# Fitting a two-helix minibinder to a peptidase C39 domain

The surface this binder covers is mostly loop, with acidic side chains, exposed backbone and hydrophobic patches lying close together. It belongs to a peptidase C39 domain-containing protein from Desulfovibrionaceae.

Target sequence: MVMERVIQENATGCGLACVAMVARVPYAEVRSLAVEHLGFDSIGPFYTDLDDLRYMLDWYGYGVLRWTPFKSYDSVSPLCVLEIERSGIYNHWVLLIKCALDRYVLDPFPDVKTERRRDWWRLRPISYANIIKL

The binder has 66 residues, forming two helices joined by a loop.

Starting design: MKIYKILKKIYKKIKKYLQKIEKQLEKQRKNGGSDDGKLSKKTIKKFMFLVKIRKKINRYLRKNKD

Computed backbone of the complex, before any changes:
Amino acid sequence: MVMERVIQENATGCGLACVAMVARVPYAEVRSLAVEHLGFDSIGPFYTDLDDLRYMLDWYGYGVLRWTPFKSYDSVSPLCVLEIERSGIYNHWVLLIKCALDRYVLDPFPDVKTERRRDWWRLRPISYANIIKL
Amino acid sequence: MKIYKILKKIYKKIKKYLQKIEKQLEKQRKNGGSDDGKLSKKTIKKFMFLVKIRKKINRYLRKNKD
Repeated sequence: MVMERVIQENATGCGLACVAMVARVPYAEVRSLAVEHLGFDSIGPFYTDLDDLRYMLDWYGYGVLRWTPFKSYDSVSPLCVLEIERSGIYNHWVLLIKCALDRYVLDPFPDVKTERRRDWWRLRPISYANIIKL
Repeated sequence: MKIYKILKKIYKKIKKYLQKIEKQLEKQRKNGGSDDGKLSKKTIKKFMFLVKIRKKINRYLRKNKD
């Protein structure tokens, strides 16, 4: 499974970017879906909760399983969305991918310089939802 | 319809507030995450709550637009 990192195009757009990465569609297409079907204003903000993520991923044929407090990277599925705690701002959404010999995060935040973050132990995940192909 | 007009006014006020906060967030991002201009936990909770409320109002306005 090869996923391409999508960089969020709006300050609050990390959830939209995660959907774009999973669905392999342009970020702007996911943003349009959110505006047209989820009641988002076209100029933002685009902060997404789990219901928003579930709707958008379901639109593209992906199931988002039960929202679960994070305990360890060993207990999550090969593909999940992580909620990352960030000091002094709203929490951040990233995508975790686990392969046979690799484990990395695709972080849509534009200040992250690395295409695939392999320093995942430095993140502060507080919750996650596993993603499955429907 | 009086309810539609009232909600439209509320939507516009919420929209203005949320745009101001998003500008602050983008300004903070561009400044390299400086502590200057960081939002309080109370403001972040208010922001997240109003995002949800605005979405609900917008759905109602779209359904009842003639």

The structures here are all computed, and each outcome reflects a prediction about the interface rather than a measured affinity.

The target's loop from L38 to Y47 runs through the middle of the site. I89 and Y90 offer a hydrophobic patch to one side, while D41, D49, D52 and D111 supply negative charge to a binder rich in lysine and arginine. Each variant is built on, and compared with, the best design so far, which we call the parent sequence.

## 1. K52R

The predicted outcome of K52R is a complex about as stable as before. The binder's K52, on helix 2, only grazes target D49, and arginine finds no lasting partner. Small gains and losses elsewhere seem to cancel, and the parent sequence stands.

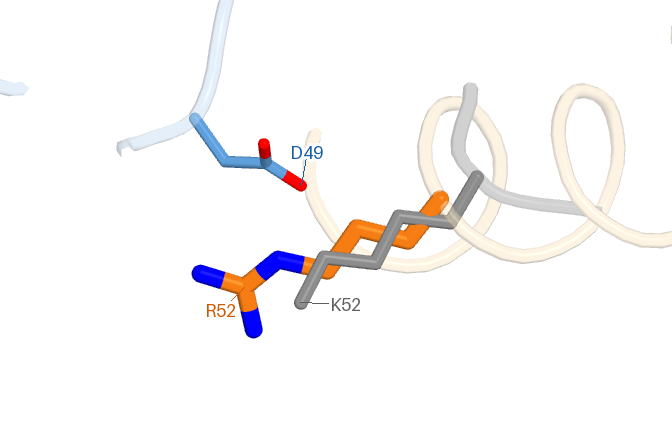
K52R beside target D49, with the old side chain gray, the new one orange and target residues blue, as in all the close-ups. In every panel, a dashed line is a polar contact in that particular model; some don't hold up in repeat predictions, and the text doesn't count them.

## 2. L25Y and F47E

With L25Y and F47E together, predicted binding suffers. In the parent sequence, L25 on helix 1 rests against target I89 and Y90, and F47 on helix 2 against target T12 and P45. The variant cannot be placed reliably and is dropped. Tyrosine may crowd the first patch, or glutamate may be costly to bury at the second, but we cannot separate the two.

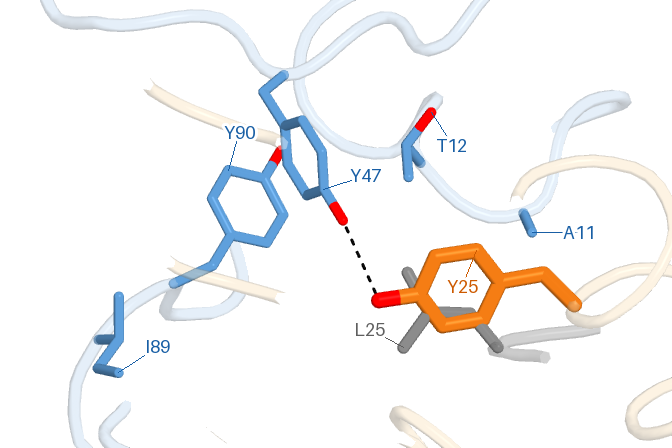
L25Y with target A11, T12, Y47, I89 and Y90.

## 3. K38R

Were the binder to take on K38R, we would expect essentially no change in binding. K38, in the connecting loop, just reaches target G88, and arginine brushes S87 as well. Such glancing contact probably does little to distinguish two basic side chains. Lysine stays.

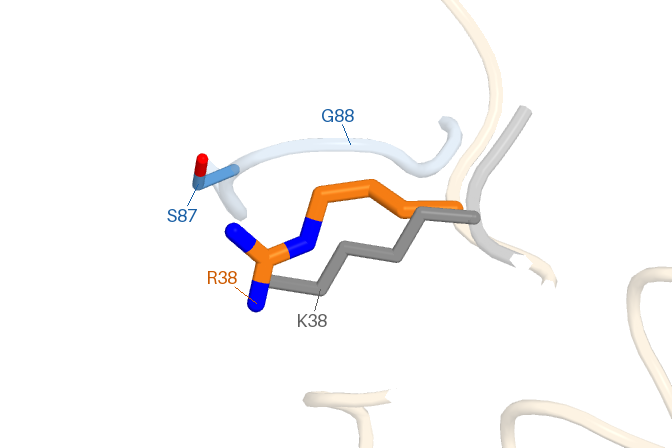
K38R near target S87 and G88.

## 4. K15R and R62I

The paired K15R and R62I mutations leave predicted affinity about where it was. On helix 1, arginine reproduces the lysine's packing against target D41 and I43 and its salt bridge to D41. Near the end of helix 2, isoleucine gives up R62's hydrogen bonds to the backbone of target V35 and E36, while binder R54 gains a salt bridge to D41. Those peripheral bonds may be dispensable, or their loss may be offset. Neither mutation is kept.

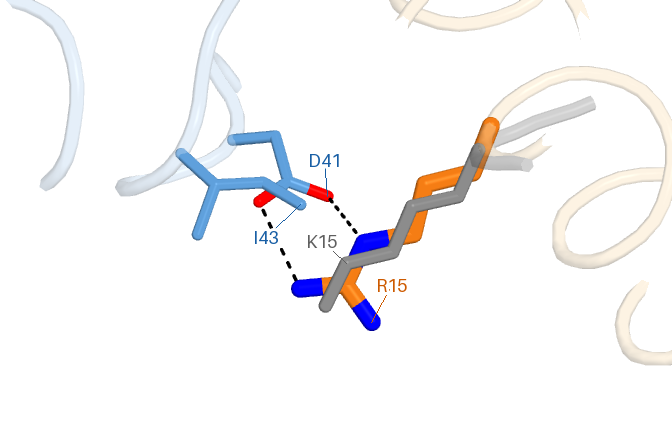
K15R with target D41 and I43.

## 5. K15M and E22R

The variant carrying K15M and E22R seems, in the model, to bind less strongly than the parent sequence. No dependable pose emerges, and both mutations are discarded. Methionine cannot form K15's salt bridge to target D41. Arginine puts greater bulk and opposite charge where E22, on helix 1, fits against target A11 and P45 and hydrogen-bonds to T12. This variant alone cannot apportion the blame.

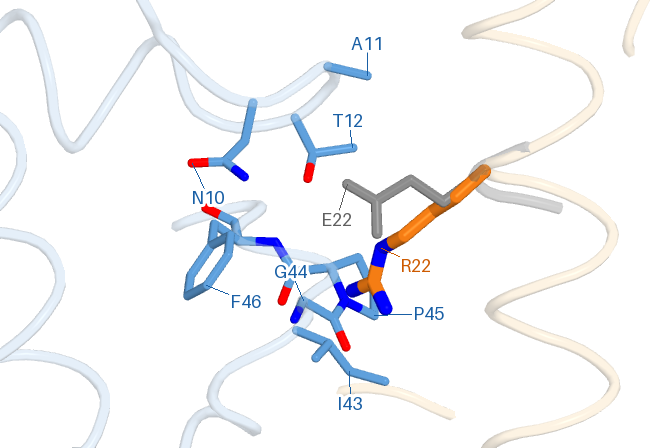
E22R, with the variant laid onto the earlier design's pose, among target N10, A11, T12 and I43 to F46.

## 6. K15T

K15T strengthens predicted binding. Threonine surrenders the salt bridge to target D41 and makes only slight contact with I43, while on the other helix binder K52 now pairs with target D49. The local contacts do not explain the gain; perhaps a shorter side chain lets the whole binder settle more comfortably. This variant becomes the parent sequence.

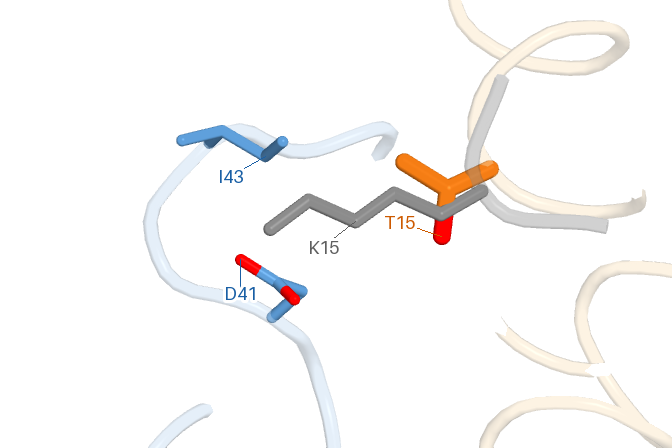
K15T beside target D41 and I43.

## 7. L18R

The computed outcome of L18R is a severely destabilized complex. L18, on helix 1, packs against the ring of target P45, and with arginine there the binder has no convincing placement. A long, charged side chain is presumably a poor substitute at this close nonpolar contact, even with target D41 nearby. Leucine is retained.

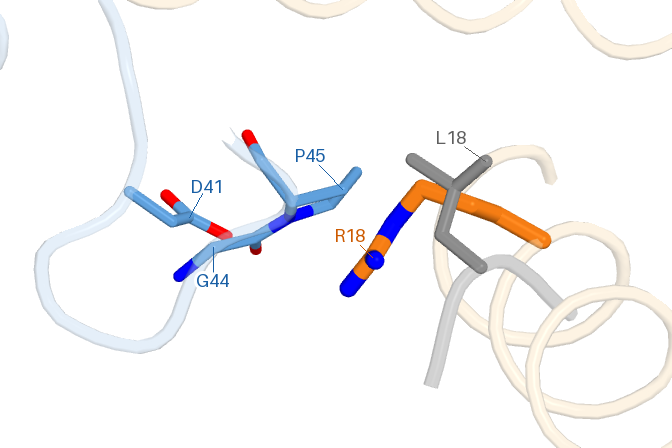
L18R with target D41, G44 and P45.

## 8. N58I

As for N58I, modelled binding declines. N58, on helix 2, hydrogen-bonds to the backbone of target G39. Isoleucine can lie against that glycine but has no polar group to offer it. The pose shifts, and binder K52 loses its salt bridge to target D49. The exposed backbone seems to prefer a polar partner here, so asparagine stays.

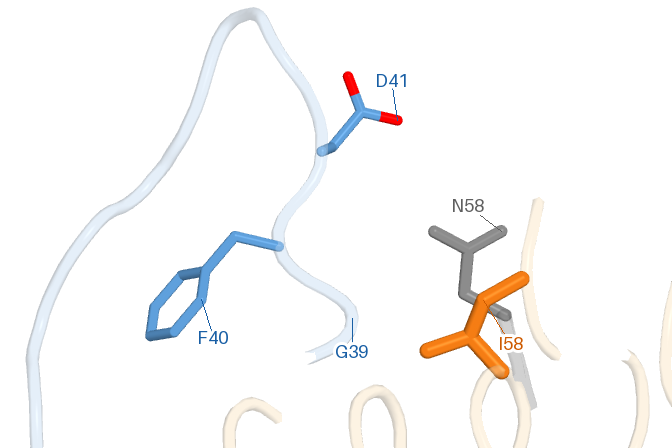
N58I against target G39, F40 and D41.

## 9. T15M

Were the binder to adopt T15M, the predicted result would be weaker binding. Methionine restores packing against target D41 and I43, but target D49 exchanges its salt bridge with binder K52 for one with K55. Threonine remains, and the comparison with lysine and methionine suggests that a short side chain suits this position. Since M15 alone still yields a pose, E22R is the likelier reason that variant 5 had none.

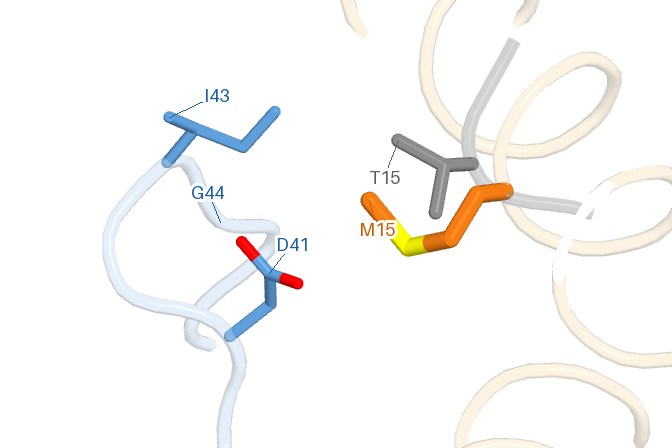
T15M with target D41, I43 and G44.

## 10. D35S and M48I

Together, the D35S and M48I mutations boost predicted affinity greatly. Binder residue 35, in the loop, has no persistent target contact in either form. Residue 48, on helix 2, packs against target Y47 before and after, so the contacts leave the gain unexplained. Isoleucine may present a more rigid surface to the aromatic ring, and serine may ease the loop or remove a negative charge near an acidic target. Neither can be credited alone, and both enter the parent sequence.

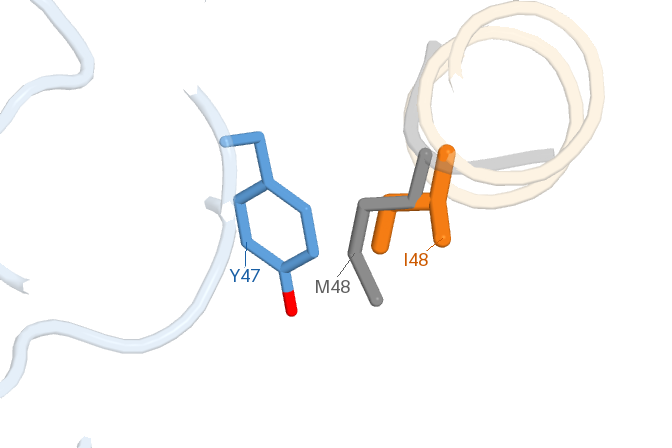
M48I against target Y47.

## 11. S40A

The S40A variant appears, by computation, to bind about as strongly as the parent sequence. Neither serine nor alanine at this binder loop position holds a contact with the target, which probably explains the indifference. Serine stays.

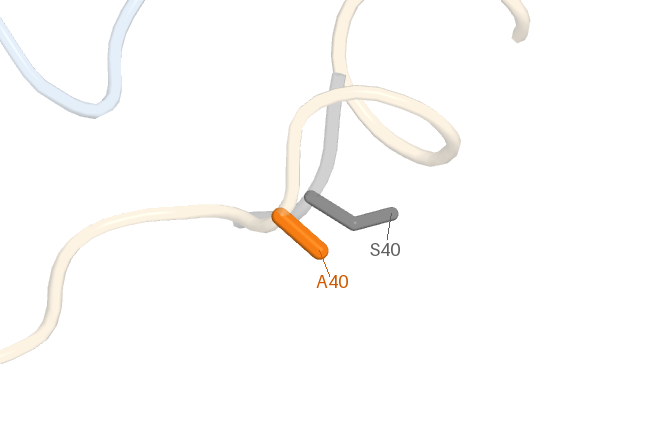
S40A, with no target residue close enough to be drawn.

## 12. K55N

K55N is predicted to weaken binding. K55, on helix 2, lies along target G39 and F40 and ends in a salt bridge to D52. Asparagine, shorter and neutral, instead hydrogen-bonds to the backbone of target Y47. The binder shifts, pulling its F47 off target P45 and its I48 off target Y47. Reach and charge both plausibly matter, and the mutation is dropped.

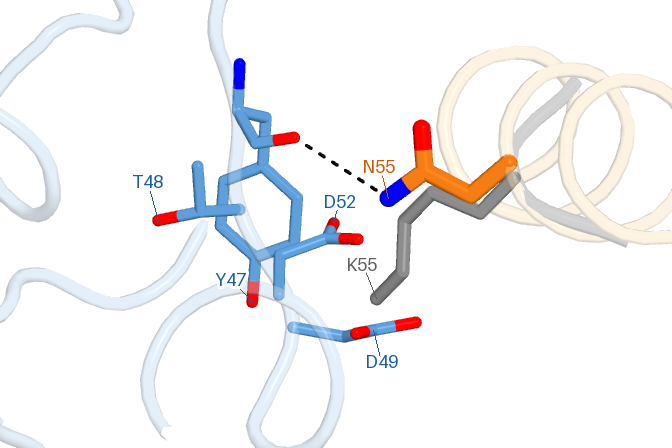
K55N, with the old binder laid onto the new pose, near target Y47, T48, D49 and D52.

## 13. Q28L

The modelled outcome of Q28L is little change in the complex's stability. Q28, on helix 1, packs against target I89, whereas leucine scarcely reaches it; binder R29 adds a contact with target P110. A hydrophobic side chain probably gains little when it cannot be buried. Glutamine is kept.

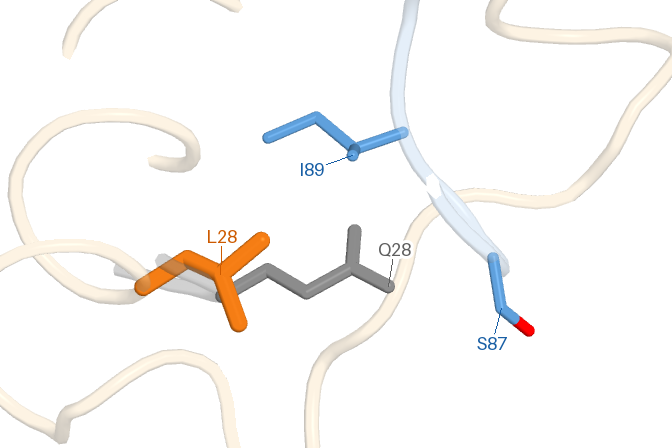
Q28L near target S87 and I89.

## 14. K55W

With K55W, computed binding suffers badly. The model no longer settles on a trustworthy pose. Tryptophan cannot pair with target D52 as lysine does, and its broad, rigid ring may not fit the path along G39 and F40. Size without charge appears to be no help, and the parent sequence stands.

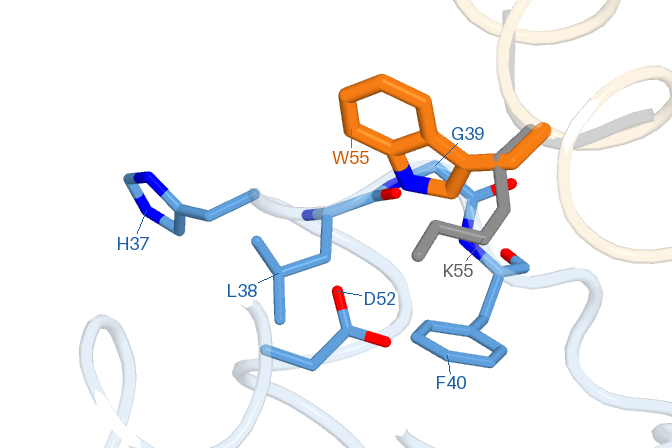
K55W, with the variant laid onto the earlier design's pose, beside target H37, L38, G39, F40 and D52.

## 15. K55R

Should the binder take on K55R, the expected result is improved binding. Arginine keeps the packing on target G39 and F40 and the salt bridge to D52, and adds a hydrogen bond to the backbone of L38. Elsewhere, binder K38 gains a hydrogen bond to target S87, while binder E22 loses its bond to target T12. Taken with asparagine and tryptophan, this suggests that the site favors a long, flexible cation, with arginine's extra donors a further advantage. R55 joins the parent sequence.

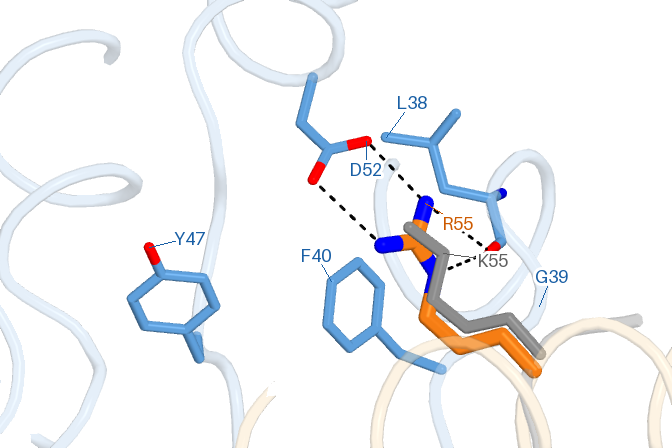
K55R among target L38, G39, F40, Y47 and D52.

## 16. R59I

The R59I mutation largely spares predicted affinity. R59, on helix 2, hydrogen-bonds to the backbone of target H37, and isoleucine trades that for packing on G39. At the rim of the site, the two interactions may be worth about the same. Arginine stays.

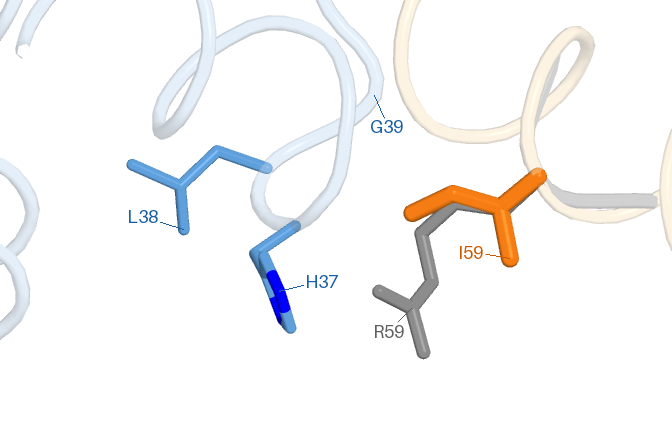
R59I with target H37, L38 and G39.

## 17. R54Q

It seems from the prediction that R54Q binds less strongly than the parent sequence. R54, on helix 2, lies against target D41 and hydrogen-bonds to the backbone of G44; glutamine does neither and merely skims P45. The pose moves, and although binder Q19 picks up target I43 and G44, binder L25 leaves target I89 and Y90. Arginine probably helps hold both helices in register, and it is retained.

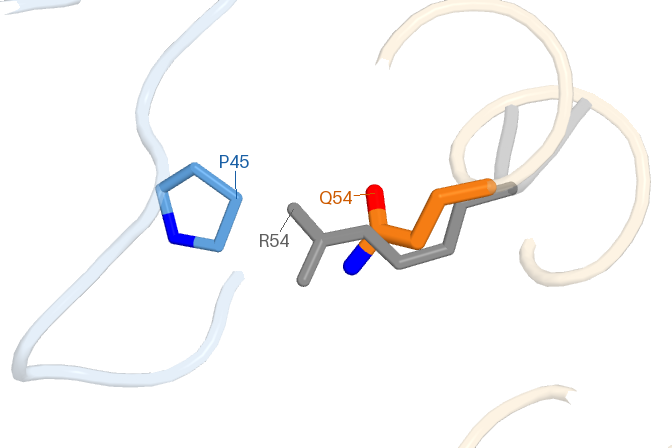
R54Q, with the old binder laid onto the new pose, near target P45.

## 18. S34T

S34T leaves predicted binding much the same. This binder loop position makes no sustained contact as either residue, so the extra methyl group presumably has nothing on the target to engage. It is not carried forward.

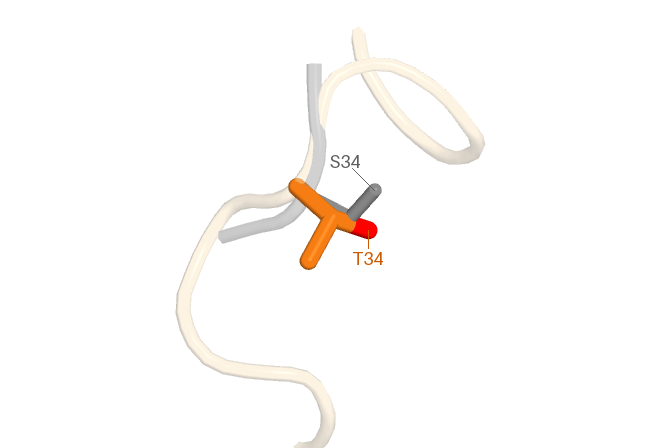
S34T, with no target residue near enough to be shown.

## 19. Q19H

The predicted outcome of Q19H is a complex of similar stability. Q19, on helix 1, has only marginal contact with target I43, and histidine loses even that. There was apparently little to lose, and the parent sequence is unchanged.

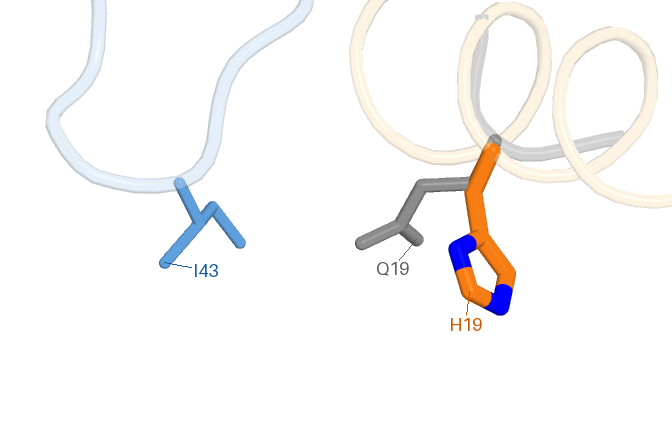
Q19H near target I43.

## What this target wants from a binder

The best design comes from variant 15 and carries K15T, D35S, M48I and K55R. It is predicted to bind far better than the starting design, with a confidently modelled interface.

Final design: MKIYKILKKIYKKITKYLQKIEKQLEKQRKNGGSSDGKLSKKTIKKFIFLVKIRRKINRYLRKNKD

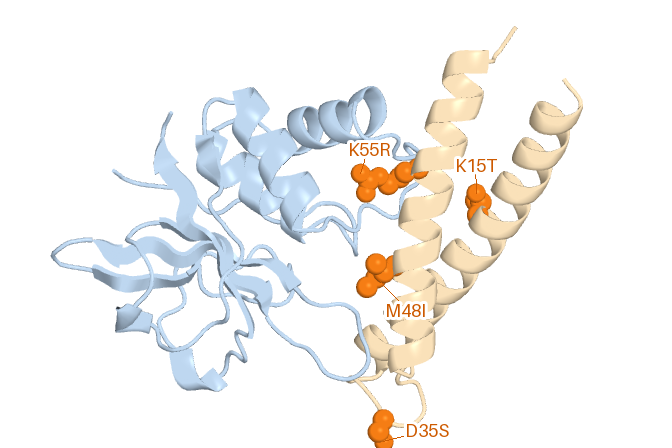
The final complex, with the target pale blue, the binder pale orange and the side chains that differ from the start as orange spheres.

The predictions favor a hydrophobic center. Binder L18, F47 and V51 gather around target P45, binder L25 and I44 cover target I89 and Y90, and binder I48 meets target Y47. Of these, only L18 was mutated alone, and the largest gain belongs jointly to I48 and S35.

Around that center, they favor polar side chains matched to the target's backbone and acids. Binder position 55 does best as arginine, reaching target D52 and the backbone of L38. Position 54 prefers arginine to glutamine beside target D41 and G44, and position 58 prefers asparagine to isoleucine at target G39. Position 15 does best with a short threonine, even at the cost of a salt bridge. The conservative or peripheral changes tried at binder positions 19, 28, 34, 38, 40, 52 and 59 make little predicted difference.

The models argue against arginine at binder position 18 and probably at 22, against combining Y25 with E47, and against a short neutral or bulky aromatic residue at 55. They also caution against trading the backbone hydrogen bonds of R54 and N58 for loose packing.